Reshaping a nanobody against the CUB domain of NAS-39

The target is the CUB domain of the Caenorhabditis elegans zinc metalloproteinase NAS-39: CFFEVNAPAGDINSPNYPNDYPKGQNCSWHFVTTPGHRLMLTFSSFQVEEHAQCKYDAVSVYDGGDGSAQLAGVFCGLAPPPLLLSSSNELYLTFSSDASVSRRGFQAHYTSL

The starting binder is a nanobody: QVQLQESGGGLVQAGGSLRLSCAAAGRNFRILSVGWFRQAPGKEREFVGTMILLIDVPYYADSVKGRFIISRDNAKNTVYLQMNSLKPEDTAVYYCAAQVEGSTEPYEYGYWGQGTQVTVSS

Co-folded model of the target and the binder:
């Protein structure tokens, strides 16, 4: 599942949110806003299968337009990522889940600044 | 460089209230968010809630929603955790942590306080 996100503000969710996300997911969101603006991403809900290196299920955030951009972080577990603020007008987020444990997933809010 | 100090912990009866403070000190810093965490003996540290200072919006863990309120006082450079309807299960050391703009790990809580003990008796 792949989403182009071009609105200046809105929400994104893991699949099935607020129910548990499906197993074996690979989803991505490519955020693009007005050149010269930045994107702010906050997580209001975050429950992803915990692992010390997030090897099972993970949300990965890249500061740019795709997975070759600077990795901002890889997140899993029950603590939401802190505020994520892009350096440019693009942000790229991926969500992957493995074949086993599923949790409620996430809801995140984005806005153009 | 940012230094954080929690205060306001103590002993309280179940059903009671406490307000914790997280005071930030230092120079040439901008805090983007403040998180509250707690750790009970023998357990892993648990997320409690966060305040996104840029937009003045708090988020809470499910276990404390409706009972805890995070607020701030910009003039005092302080974030508060108001804990209501306390239960013995809330007994823990409470830590505040800050995400600071321009830090080497900008997408993490890079600065942590020393913690304040909260004990809820039945």
């Amino acid at each position: 599942c792949f989403f182009e996100v071009n609105a200046p503000a809105g929400d994104i969710n893991s699949p099935n949110y607020p129910n548990d996300y499906p197993k074996g997911q690979n989803c991505s969101w490519h955020f693009v806003t007005t050149p010269g603006h930045r994107l702010m991403l906050t997580f209001s809900s975050f429950q992803v299968e915990e692992h010390a290196q997030c090897k099972y299920d993970a949300v990965s955030v890249y500061d740019g337009g795709d997975g070759s951009a600077q990795l901002a972080g890889v997140f899993c577990g029950l603590a939401p990522p802190p505020l994520l603020l892009s350096s440019s007008n693009e942000l790229y987020l991926t969500f992957s889940s493995d074949a086993s444990v599923s949790r409620r997933g996430f809801q995140a809010h984005y806005t153009s600044l | 460089q940012v230094q954080l100090q929690e205060s306001g912990g103590g002993l309280v009866q179940a059903g009671g209230s406490l307000r914790l403070s997280c005071a930030a000190a230092g120079r040439n810093f901008r805090i983007l968010s403040v998180g509250w965490f707690r750790q009970a003996p023998g357990k892993e540290r648990e997320f409690v809630g966060t305040m996104i200072l840029l937009i003045d919006v708090p988020y809470y863990a499910d276990s404390v929603k409706g009972r805890f309120i995070i607020s701030r006082d910009n003039a005092k450079n302080t974030v508060y955790l108001q804990m209501n309807s306390l239960k013995p299960e809330d007994t823990a050391v409470y830590y505040c942590a800050a995400q600071v703009e321009g830090s080497t790990e900008p997408y993490e809580y890079g600065y942590w306080g020393q913690g304040t003990q909260v004990t809820v008796s039945s």

The site is largely nonpolar, combining target strand residues Met40, Thr42, Phe43 and Ser44 with a proline- and leucine-rich loop from Ala79 to Leu85. Numbering is sequential along each chain, with no antibody scheme. All structures and binding effects here are computed, not observed. Each round alters the running best, initially the starting nanobody.

The first round pairs Ser33Tyr in CDR1 with Tyr59Phe in CDR2. Ser33 grazes target Pro82 and Leu83, while Tyr59 hydrogen-bonds to target Thr42 and rests against Phe43, Ser44 and His109. The pair probably leaves the binder holding far less tightly, the prediction says. No reliable pose emerges; added bulk at 33 or the missing hydroxyl at 59 could be responsible.

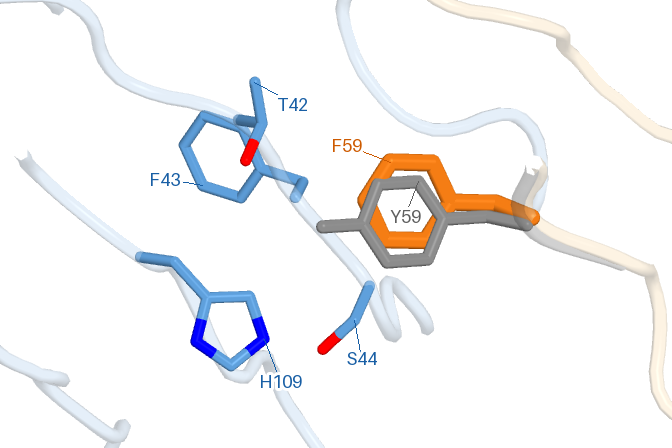
Tyr59Phe overlaid on the earlier pose near Thr42, Phe43, Ser44 and His109, with the old side chain gray, the new orange and target residues blue. Throughout, dashed lines are the polar contacts of just the one model drawn; some don't hold up in repeat predictions, and the text doesn't count them.

Next come Ile55Val in CDR2 and Tyr107Ile in CDR3. Ile55 touches target Met40; Tyr107 lies against target Ala72 and Leu84 and hydrogen-bonds to the Leu85 backbone. Predicted effect on the binder's hold: far looser. The binder cannot be placed with confidence. Both side chains shrink and may fall short of their partners.

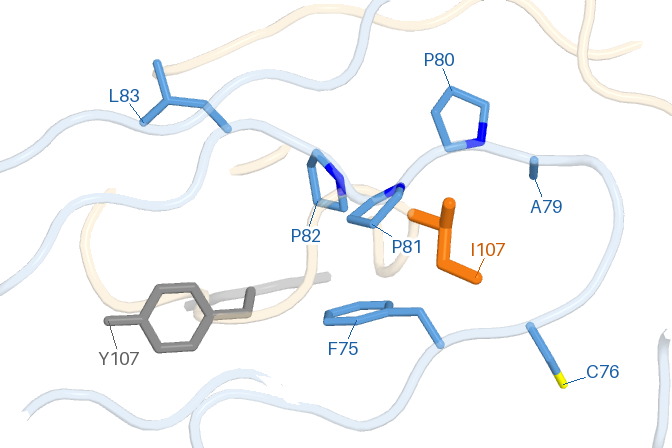
Tyr107Ile overlaid on the earlier pose, near target Phe75 and Ala79 to Leu83.

Round three combines Ile55Leu, at the contact with target Met40, and Tyr109Lys, whose CDR3 ring sits against target Pro82. The computed effect on binding is strongly detrimental, with no dependable pose. Lysine is a poor substitute for an aromatic face against proline, though the altered branching at 55 may also matter.

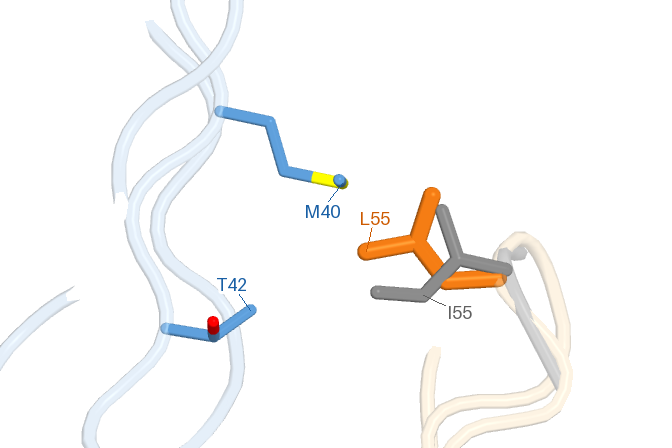
Ile55Leu overlaid on the earlier pose, beside target Met40 and Thr42.

Round four tries Leu54Asn and Tyr107Phe. Leu54, in CDR2, touches target Met40 and Leu83, and Tyr107 holds its place by target Leu84 and Leu85. Our calculations indicate that the pair strongly disfavors complex formation. The pose is uncertain. A polar amide suits those greasy neighbors poorly, and phenylalanine lacks tyrosine's hydroxyl; either could contribute.

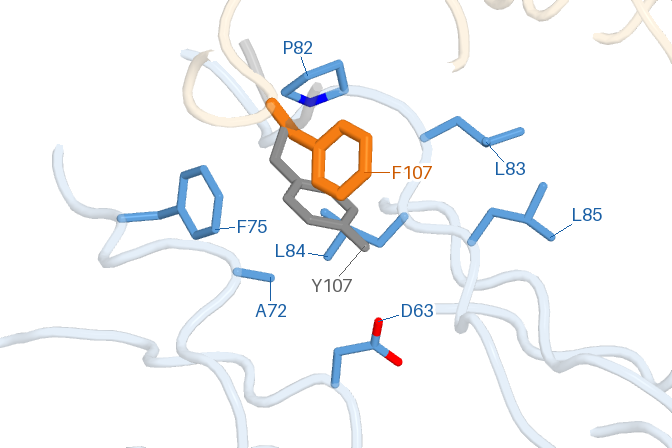
Tyr107Phe overlaid on the earlier pose, near target Ala72, Leu84 and Leu85.

Round five makes Tyr59Leu alone, replacing the ring that meets target Thr42, Phe43, Ser44 and His109. This probably leaves the binder binding less tightly in the model. Leu59 touches only Ser44, so the lost packing and Thr42 hydrogen bond are the likely cost in this setting.

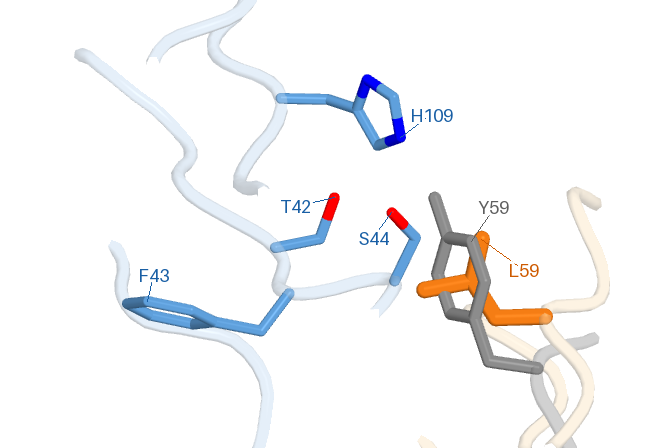
Tyr59Leu beside target Thr42, Phe43, Ser44 and His109.

Leu54Tyr and Tyr107Ser follow, changing the residues that meet target Met40 and Leu83, and target Ala72, Leu84 and Leu85, respectively. Expected effect on the hold: much looser. No convincing arrangement is found. Tyrosine may crowd position 54, while serine offers little of a ring's surface at 107.

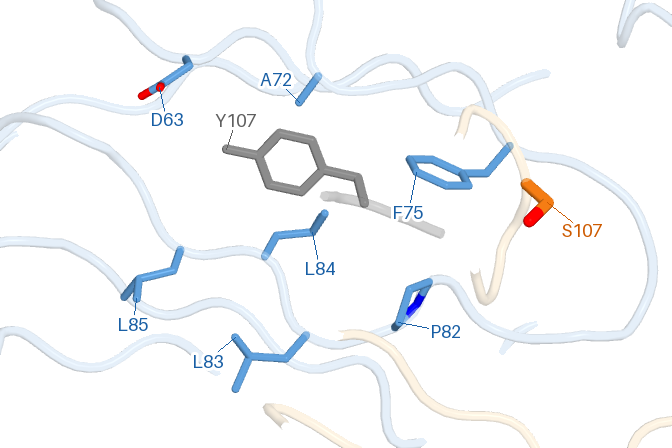
Tyr107Ser overlaid on the earlier pose, near target Ala72, Leu84 and Leu85.

Round seven tests Ser33Arg, where the small serine just brushes target Pro82 and Leu83. The predicted effect on binding is severely detrimental, and the pose is unreliable. Together with the tyrosine tried here, this suggests little room for a large side chain, despite serine's faint contact.

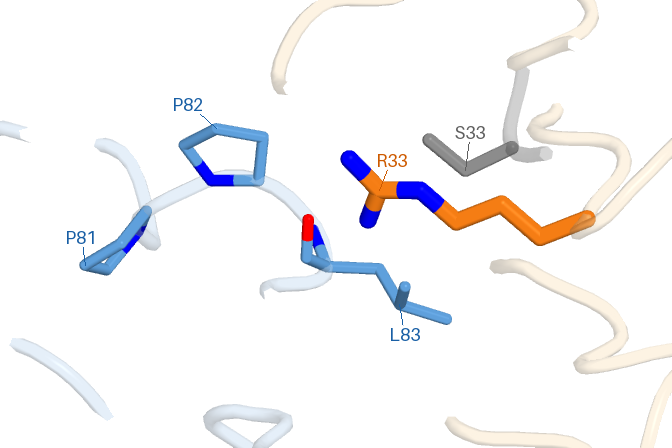
Ser33Arg beside target Pro81, Pro82 and Leu83.

Round eight joins Ile52Tyr to Tyr59Leu, both in CDR2. Ile52 touches only target Thr42, which also hydrogen-bonds to Tyr59. Our calculations indicate that the pair strongly favors complex formation, and it becomes the running best.

Tyr52 lies against target Thr42, Pro82 and Leu83 and hydrogen-bonds to the backbones of Phe43 and Pro81, bridging strand and loop. Leu59 meets target Phe43, Ser44 and Pro80. Elsewhere, binder Ser33 gains a hydrogen bond to the target's Leu83 backbone, Ile55 reaches target Thr42, and Glu101 forms a salt bridge with target Arg38. Since Tyr59Leu alone fared worse, Tyr52 likely drives the gain, although it may need the smaller leucine nearby.

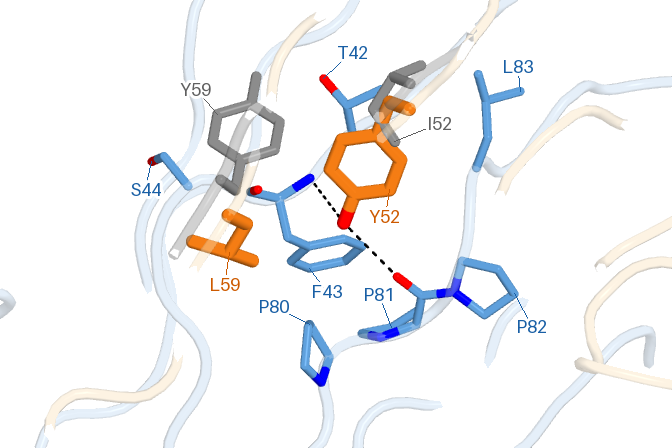
Ile52Tyr and Tyr59Leu with target Thr42 to Ser44 and Pro80 to Leu83.

Round nine makes Thr104Glu, at a CDR3 position with no lasting target contact. The modelled binder probably holds about as tightly as before, and the running best stands. Glutamate finds no partner either, which may explain why the charge matters so little.

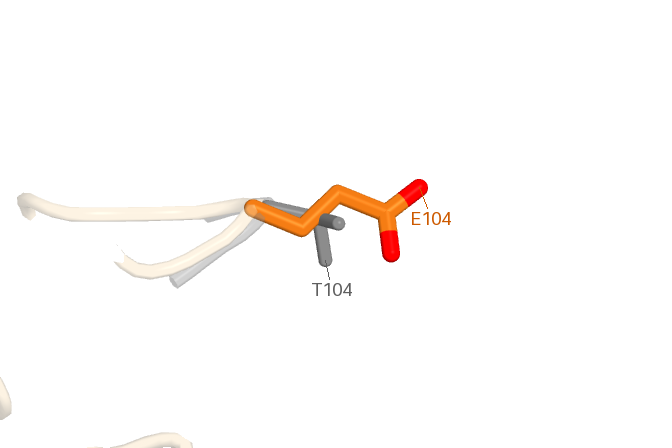
Thr104Glu, with no target residue close enough to show.

The next change is Glu101Asn, at the CDR3 salt bridge with target Arg38. Predicted effect on the hold: looser. Neutral Asn101 makes no persistent contact, and binder Leu32 and Tyr107 lose touch with target Leu83 and Val61, respectively. The charge pair seems to steady neighboring packing too.

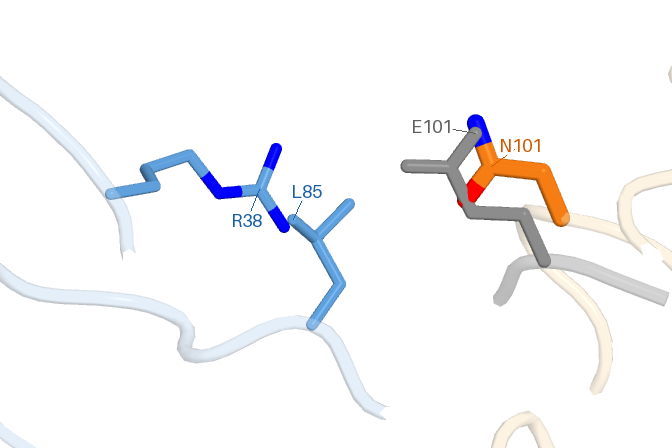
Glu101Asn near target Arg38 and Leu85.

Round eleven combines Tyr52Asp and Tyr107Arg. Tyr52 spans the target's strand and loop, while Tyr107 now rests on target Val61, Ala72, Leu84 and Leu85. The computed effect on binding is strongly detrimental, with no trustworthy pose. Putting charges in place of rings on mostly nonpolar surfaces is a plausible cause.

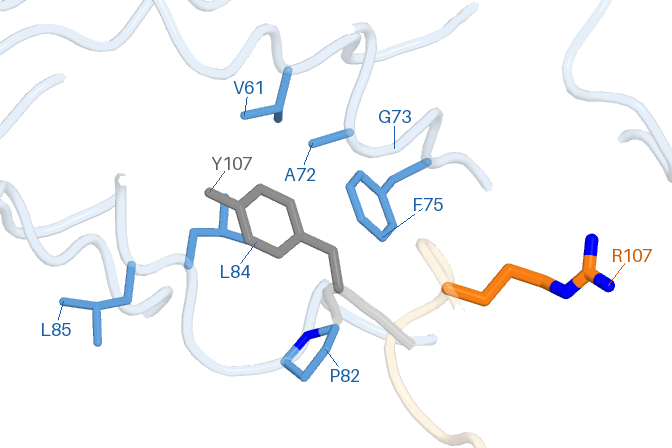
Tyr107Arg overlaid on the earlier pose, near target Val61, Ala72, Leu84 and Leu85.

Round twelve makes Pro58Ala in CDR2, where the proline has no regular contact with the target. Our calculations indicate that this favors complex formation, and it joins Tyr52 and Leu59 in the running best. Alanine has no regular contact either, so contacts do not explain the gain. Removing proline's backbone constraint might help neighboring residues settle.

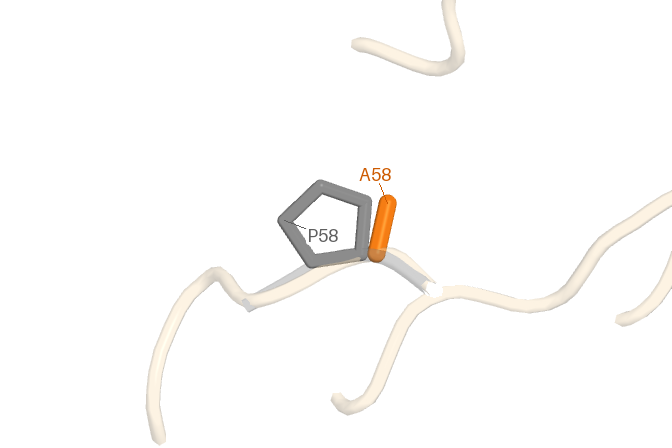
Pro58Ala, with no target residue near enough to draw.

Round thirteen pairs Leu59Asn with Glu108Phe. Leu59 sits against target Phe43, Ser44 and Pro80, and Glu108, in CDR3, skims target Pro82. The pair probably leaves the binder binding less tightly, as modelled. Asn59 hydrogen-bonds to the target's Phe43 and Ser44 backbones, and Phe108 reaches target Gly73 and Phe75. However, the salt bridge to target Arg38 disappears, as does the packing of binder Gln99 on target Leu83 and binder Tyr107 on target Val61. These losses apparently outweigh the new contacts.

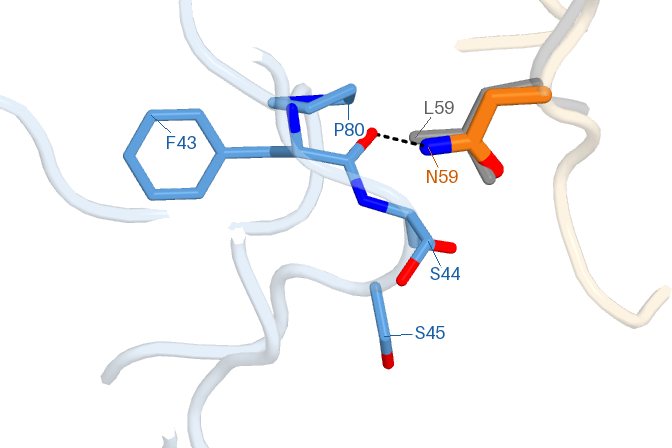
Leu59Asn beside target Phe43, Ser44, Ser45 and Pro80.

Next are Ile55Gly and Tyr109Gln, replacing the residues that cover target Met40 and Thr42, and target Pro82, respectively. Expected effect on the hold: far looser. No pose is credible. Both replacements remove nonpolar surface, and their shares cannot be separated.

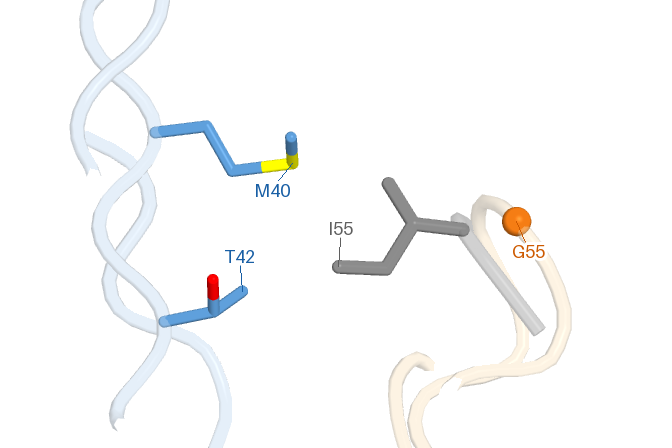
Ile55Gly overlaid on the earlier pose, beside target Met40 and Thr42.

Round fifteen combines Tyr52Ile and Tyr109Met. Both tyrosines touch target Pro82, and Tyr52 also bonds to the target's Phe43 and Pro81 backbones. The predicted effect on binding is heavily detrimental, leaving the pose in doubt. Isoleucine cannot supply those side-chain hydrogen bonds, and methionine lacks a flat ring, so greasiness alone may not suffice.

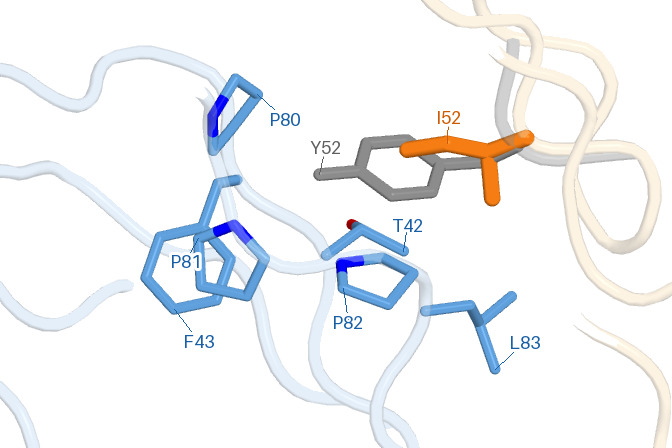
Tyr52Ile overlaid on the earlier pose, near target Thr42, Phe43 and Pro80 to Leu83.

Round sixteen tries Leu32Ser and Tyr107Trp. Leu32, in CDR1, touches target Leu83, and Tyr107 occupies the patch around target Val61 and Leu85. Our calculations indicate that the pair strongly disfavors complex formation, with no secure placement. Serine gives up a leucine-to-leucine contact, and tryptophan may be too large for its site.

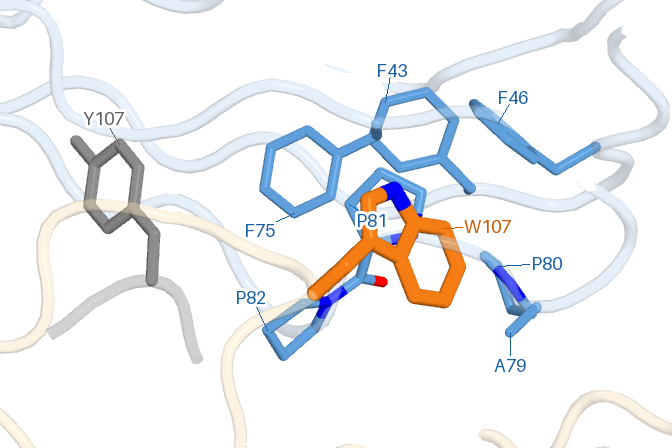
Tyr107Trp overlaid on the earlier pose, near target Phe43, Phe75 and Ala79 to Pro82.

The best design overall carries Ile52Tyr, Pro58Ala and Tyr59Leu. It has a confidently modelled interface and is predicted to bind far better than the start.

Its sequence is: QVQLQESGGGLVQAGGSLRLSCAAAGRNFRILSVGWFRQAPGKEREFVGTMYLLIDVALYADSVKGRFIISRDNAKNTVYLQMNSLKPEDTAVYYCAAQVEGSTEPYEYGYWGQGTQVTVSS

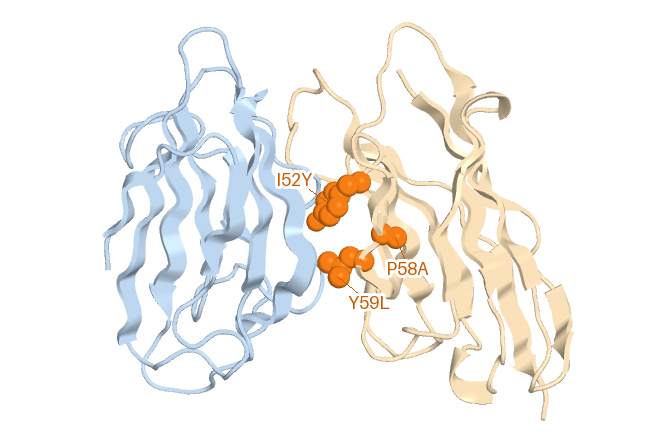
The final complex, with the target pale blue, the binder pale orange and the side chains that differ from the start as orange spheres.

The predictions favor a binder that covers the target's Pro80 to Leu85 stretch and the neighboring strand with well-fitted nonpolar side chains, secured by backbone hydrogen bonds. On the binder, that means tyrosine at 52 to bridge the two, accompanied by leucine at 59, a small residue at 33, and an acidic residue at 101 facing target Arg38. Alanine is preferred to proline at 58.

The predictions also favor keeping binder Leu32, Leu54 and Ile55 around target Met40 and Leu83, Tyr107 by target Leu84 and Leu85, and Tyr109 on target Pro82, although these were only ever changed in pairs. Binder Phe47, Asp62 and Gln99 contribute contacts but remain untested. The calculations argue against bulk at 33, charged or polar substitutes on the nonpolar patches, and new contacts gained at the expense of existing ones.